Editing a nanobody against Na(+)-translocating NADH-quinone reductase subunit F

The target was subunit F of the bacterial Na(+)-translocating NADH-quinone reductase.

Target sequence: MVESKKNIHELGVNYINDLLERVGFTIHEVNVDPDHHFQIYAQFKERALLIAVRTAYHPGAGTIDETMRQRLVEEARQLKAVPHFAGLSLTTSAANDSQLDNIDEEGTYEIFFSGMIAVR

Starting nanobody, numbered sequentially: QVQLVESGGGSAQPGGSLRLSCAVSGSISRISSMGWFRQAPGKQRELVARITISSGITNYADSVKGRFTISRDNGWNTVYLQSNSLKPEDSAVYYCNVWRVNLGRPTITVYWGQGTQVTVSS

All structures and binding effects described here came from computation, not from measurement.

The first trial put proline in place of the binder's Val110, a CDR3 residue that lay against target Tyr109 and shared a backbone hydrogen bond with target Gly107. The edit was predicted to impair binding, and no reliable pose emerged. Proline lacks a backbone NH, so it probably disrupted that pairing.

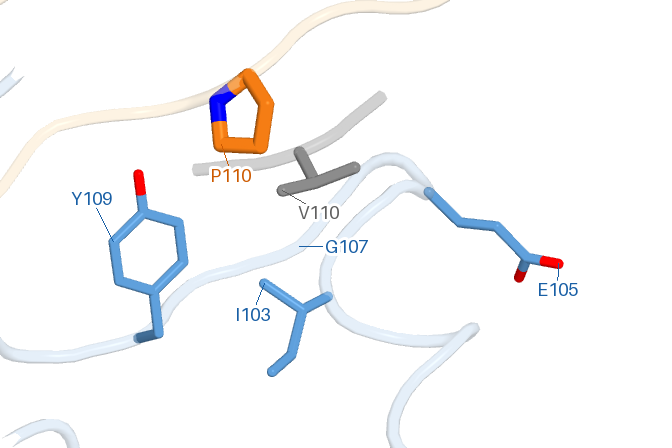
Proline in place of Val110 near target Gly107 and Tyr109, with the old side chain gray, the new one orange and target residues blue. Throughout, dashed lines are the polar contacts of just the one model drawn; the discussion ignores those that don't recur across predictions.

Next came tyrosine in place of CDR1's Ser32, which hydrogen-bonded to target Asn14 and touched Asp18. This was expected to hurt. The binder's placement became uncertain, perhaps because the ring was too large to sit beside that helix.

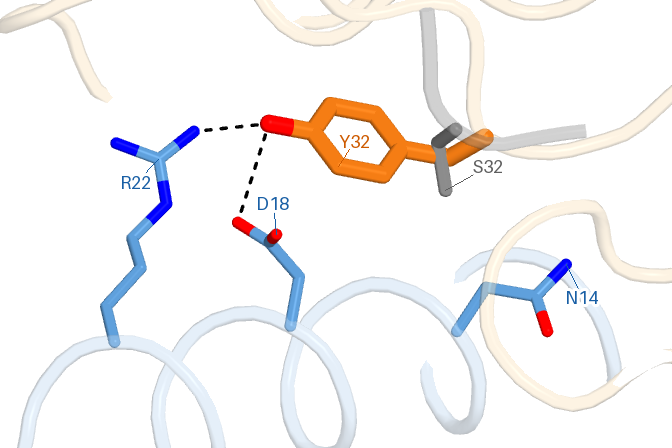
Tyrosine in place of Ser32, with target Asn14 and Asp18.

The third trial combined phenylalanine in place of Trp99, alanine in place of Leu103, threonine in place of Ile108 and histidine in place of Val110. On the target, Trp99 had touched Glu10, Leu11 and Asn14; Leu103 had touched Tyr15, Leu19 and Arg22; and Ile108 had touched Leu11, Tyr15 and Ile111. The modelled interface deteriorated, leaving no dependable pose. Reduced hydrophobic contact was a plausible cause, though no edit was isolated.

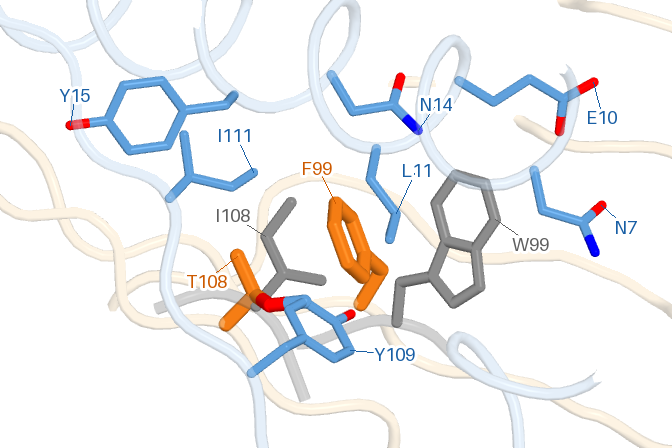
Threonine in place of Ile108 and phenylalanine in place of Trp99, around target Leu11 and Tyr15.

Aspartate in place of Leu103 was then paired with isoleucine in place of Val110, revisiting the contacts with target Leu19 and Tyr109. Predicted binding was about unchanged, so the starting design remained the current lead. Asp103 made no lasting contact, while Ile110 kept the backbone bond and also reached target Ile103. A loss and a gain may have cancelled.

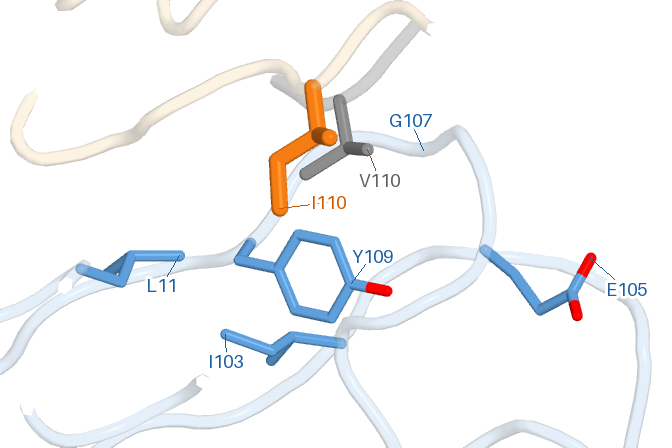
Isoleucine in place of Val110, with target Ile103, Gly107 and Tyr109.

Another trial used lysine in place of Ser32, methionine in place of Ser54, aspartate in place of Ser55 and tyrosine in place of Leu103. The CDR2 serines, 54 and 55, had only grazed target Glu21, with Ser55 also near Asn17. The set was expected to hurt and gave no trustworthy pose. Crowding at 32 or repulsion between Asp55 and target Glu21 could have contributed.

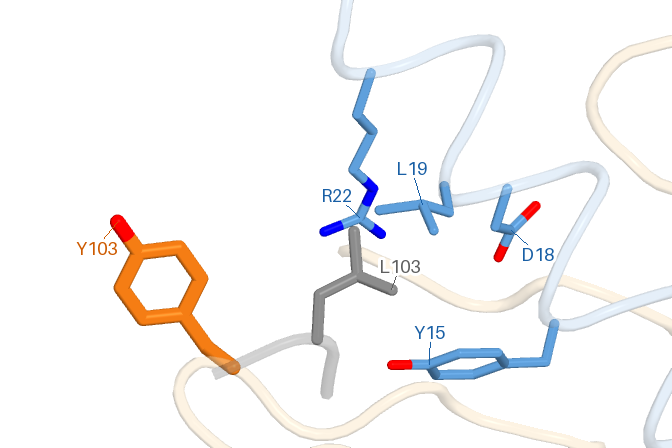
Tyrosine in place of Leu103, overlaid on the earlier design's pose near target Tyr15, Leu19 and Arg22.

Alanine went in place of Pro106, which rested against target Tyr15 and Ile111 and bonded to the latter's backbone. The modelled interface improved, and this became the current lead. Ala106 kept only the backbone bond, and binder Ile108 lost touch with target Tyr15. The contacts did not explain the gain, though a less constrained backbone might have paired more comfortably.

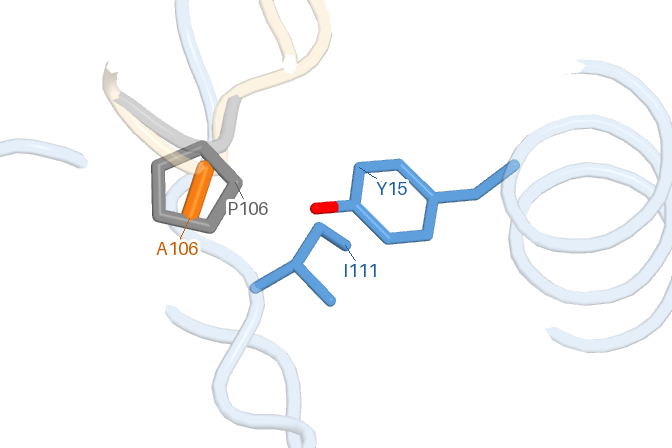
Alanine in place of Pro106, with target Tyr15 and Ile111.

Valine in place of Thr52 came with histidine in place of the binder's Tyr111. Thr52 had brushed target Asn14 and Asn17, and Tyr111 had skimmed Glu106. Predicted binding held level. Val52 settled against target Asn17 and His111 stayed peripheral, apparently too small a change to matter.

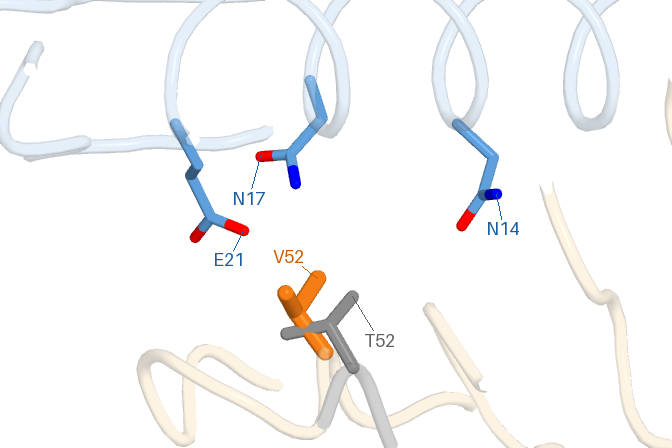
Valine in place of Thr52, with target Asn14 and Asn17.

Phenylalanine in place of Trp99, beside target Leu11, was tried with arginine in place of Val101, which lay against target Tyr15 and Asp18. The pair was predicted to impair binding severely. No credible pose remained; arginine may have been too long for valine's space, but it was not tested alone.

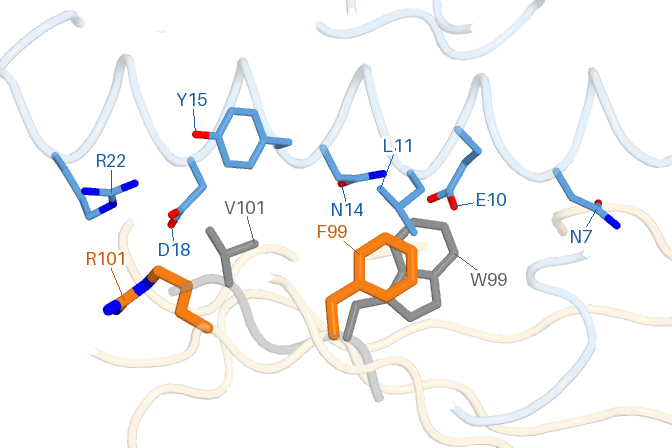
Phenylalanine in place of Trp99 and arginine in place of Val101, along target Leu11, Tyr15 and Asp18.

Serine was put in place of Ile108, which touched target Leu11 and Ile111 and paired with the backbone of Tyr109. The modelled interface deteriorated sharply, and the binder could not be placed with confidence. A small polar side chain probably left this hydrophobic patch unfilled.

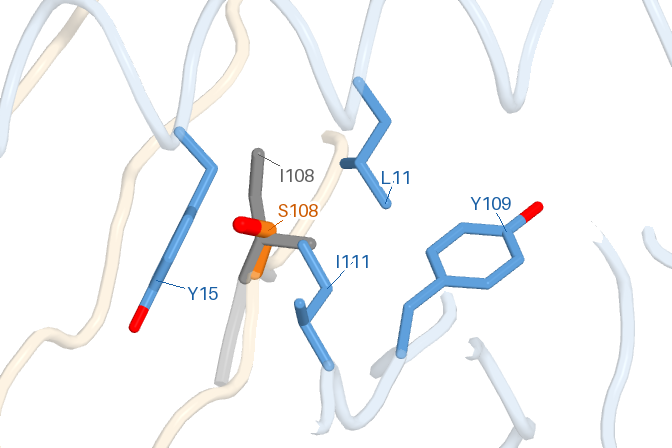
Serine in place of Ile108, with target Leu11, Tyr109 and Ile111.

Threonine in place of Ser32 added a methyl group to the residue bonded to target Asn14. It was expected to hurt. Thr32 leaned on target Asp18 without that bond, and binder Trp112 lost a backbone bond to target Glu106. Together with the tyrosine result, this suggested little spare room.

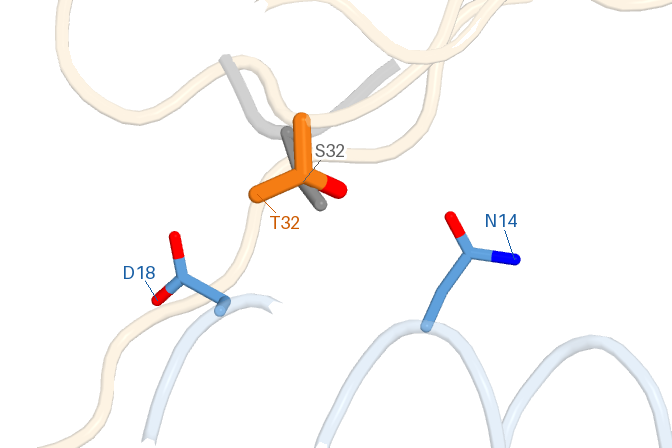
Threonine in place of Ser32, with target Asn14 and Asp18.

Tryptophan then went in place of Ile108, between target Leu11 and Ile111. Predicted binding was greatly impaired, with no convincing pose. Since serine had also fared badly, the site seemed to need the right size as well as hydrophobicity.

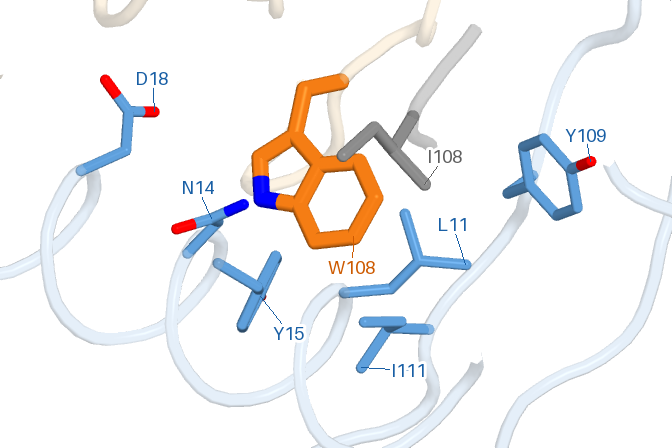
Tryptophan in place of Ile108, with target Leu11, Tyr15 and Ile111.

Threonine in place of Ser32, the partner of target Asn14, returned alongside isoleucine in place of Leu103, which touched target Tyr15, Leu19 and Arg22. The modelled interface deteriorated. Ile103 preserved those contacts while Thr32 again lost the hydrogen bond, and threonine's earlier result made it the likelier cause.

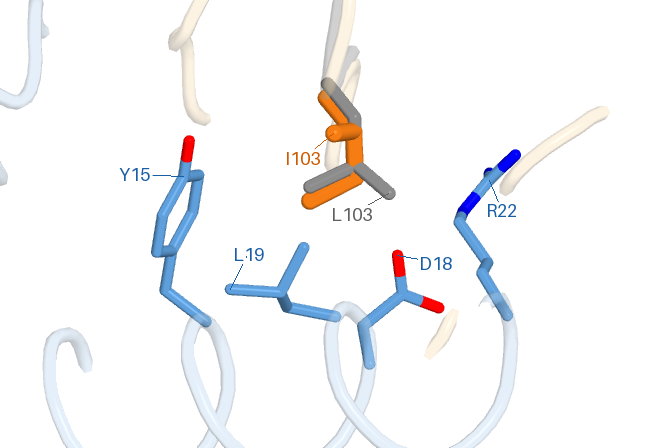
Isoleucine in place of Leu103, with target Tyr15, Leu19 and Arg22.

The next trial placed asparagine in place of Ser55, by now hydrogen-bonded to target Glu21, and threonine in place of Val101, next to target Tyr15 and Asp18. This was expected to help greatly and became the current lead. Asn55 bonded to both Asn17 and Glu21 of the target, while Thr101 kept valine's contacts and added a hydrogen bond to Asp18. Both plausibly suited the helix's polar face, though their shares were unknown.

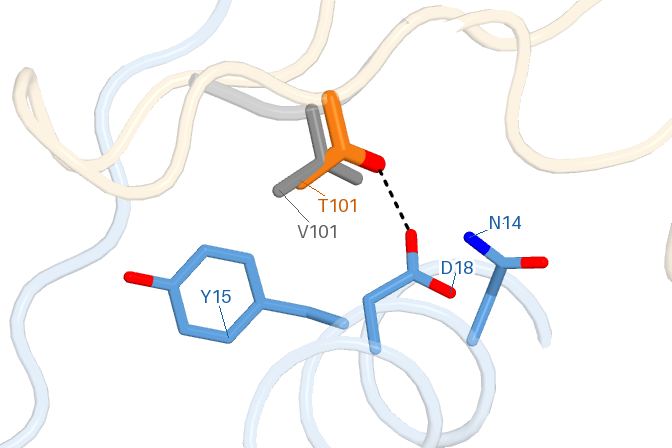
Threonine in place of Val101, with target Tyr15 and Asp18.

Histidine in place of Ser32, tyrosine in place of Leu103, asparagine in place of Thr107 and glutamine in place of Tyr111 were tried together. Ser32 had bonded to target Asn14 and Asp18, Leu103 had covered the helix around Leu19, Thr107 had touched target Thr108 and Glu110, and Tyr111 had grazed Glu106. The modelled interface deteriorated badly, with no settled pose. Bulk at 32 was again a suspect, among several.

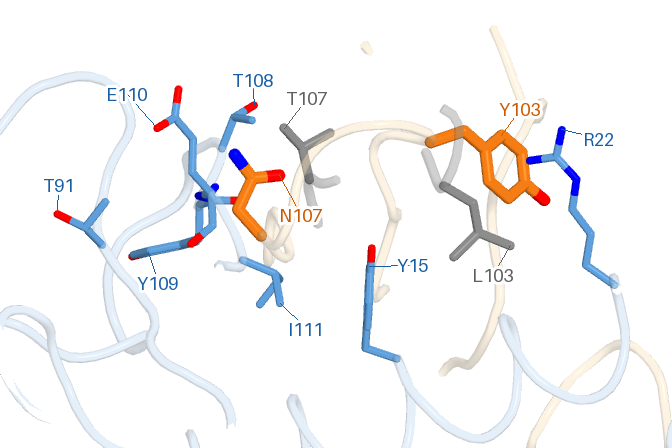
Tyrosine in place of Leu103 and asparagine in place of Thr107, overlaid on the earlier design's pose near target Tyr15, Arg22 and Glu110.

Phenylalanine in place of Trp99, which touched target Glu10, Leu11 and Asn14, was combined with lysine in place of Arg100, which had no stable contact. The pair was predicted to improve binding and was carried forward. Phe99 retained target Glu10 and Leu11, and Lys100 stayed unengaged. Binder Arg50 gained a salt bridge to target Glu10 and a bond to Asn14, while Ser32 lost its own Asn14 bond. The smaller ring may have made room for Arg50, and earlier setbacks involving Phe99 probably reflected its companions.

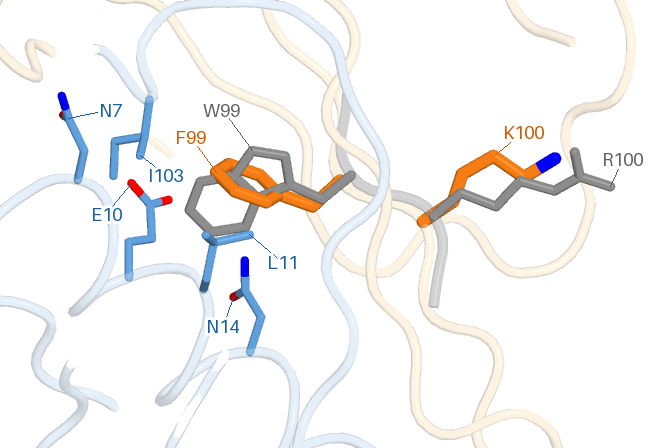
Phenylalanine in place of Trp99 and lysine in place of Arg100, with target Glu10, Leu11 and Asn14.

Then came alanine in place of Ser33, tyrosine in place of both Arg50 and Thr52, and aspartate in place of Leu103. Ser33 had bonded to target Asn14, Arg50 had bridged to Glu10, Thr52 had brushed Asn17 and Val30, and Leu103 had lain against Tyr15 and Leu19. These edits were expected to hurt considerably. Both tyrosines bonded to target Asn14 and Asp103 formed a salt bridge with Arg22, but this apparently could not replace the Glu10 bridge, Ser33's bond and leucine's packing.

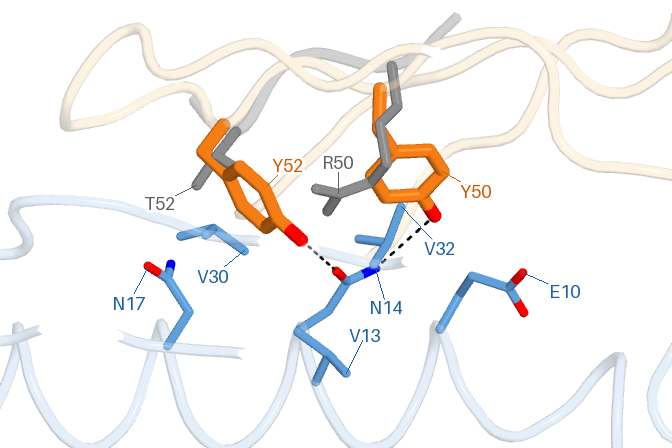
Tyrosines in place of Arg50 and Thr52, with target Glu10, Asn14 and Val30.

Phenylalanine alone went in place of Thr52, at the fringe of target Asn17 and Val30. Predicted binding stayed much the same, and the edit was not kept. The ring reached target Asn14, Asn17, Val30 and Val32, but binder Arg50 lost contacts with that region, possibly offsetting the gain.

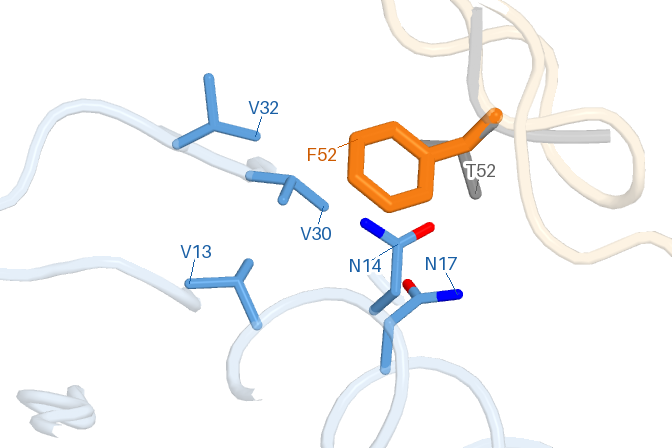
Phenylalanine in place of Thr52, with target Asn14, Asn17, Val30 and Val32.

Phenylalanine in place of Thr52 was then joined by valine in place of Met34, glycine in place of Ser54 and arginine in place of Val110. Met34 had no regular target contact, Ser54 bonded to target Glu21, and Val110 touched target Leu11 and Tyr109. The modelled interface improved, and all were kept. Phe52 made the same contacts as before, Val34 made none and Gly54 gave up the Glu21 bond. Arg110 kept the backbone bond to target Gly107 and added a hydrogen bond to the backbone of Asn7. Because Phe52 alone had been neutral, the gain probably involved the other edits.

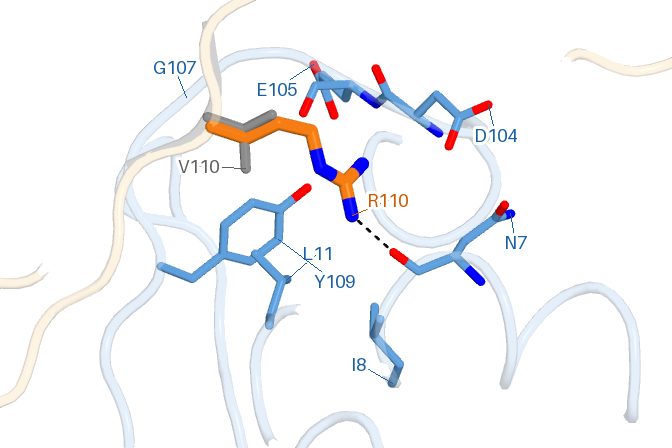
Arginine in place of Val110, with target Asn7, Leu11 and Gly107.

That design was the best overall, with a confidently modelled interface and far better predicted binding than the start. It carried Val34, Phe52, Gly54, Asn55, Phe99, Lys100, Thr101, Ala106 and Arg110.

Final sequence: QVQLVESGGGSAQPGGSLRLSCAVSGSISRISSVGWFRQAPGKQRELVARIFIGNGITNYADSVKGRFTISRDNGWNTVYLQSNSLKPEDSAVYYCNVFKTNLGRATITRYWGQGTQVTVSS

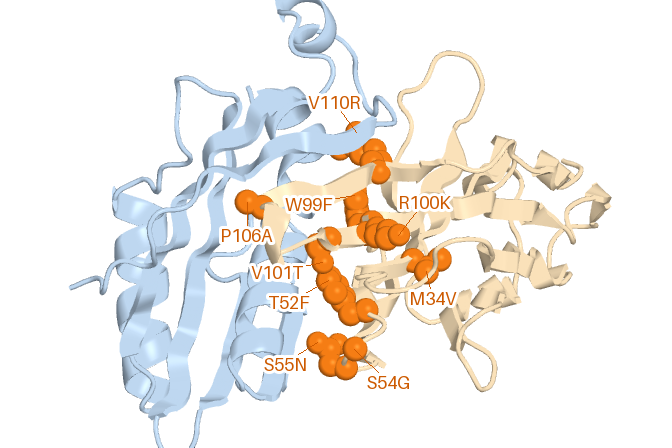
The final complex, with the target pale blue, the binder pale orange and changed side chains as orange spheres.

The predictions favored a binder whose CDR3 backbone paired with target Gly107, Tyr109 and Ile111 through positions 110, 108 and 106, with alanine preferred to proline at 106. They favored a medium-sized hydrophobic residue at 108 and an aromatic at 99, both against target Leu11. Leucine at 103 covered target Tyr15 and Leu19, although one variant tolerated its loss.

Along the target's polar helix face, the best-predicted designs used serines at 32 and 33 for Asn14, threonine at 101 for Asp18, asparagine at 55 for Asn17 and Glu21, and arginine at 50 for Glu10. The predictions argued against proline at 110, anything larger than serine at 32, a tiny polar or very bulky residue at 108 and, less certainly, arginine at 101.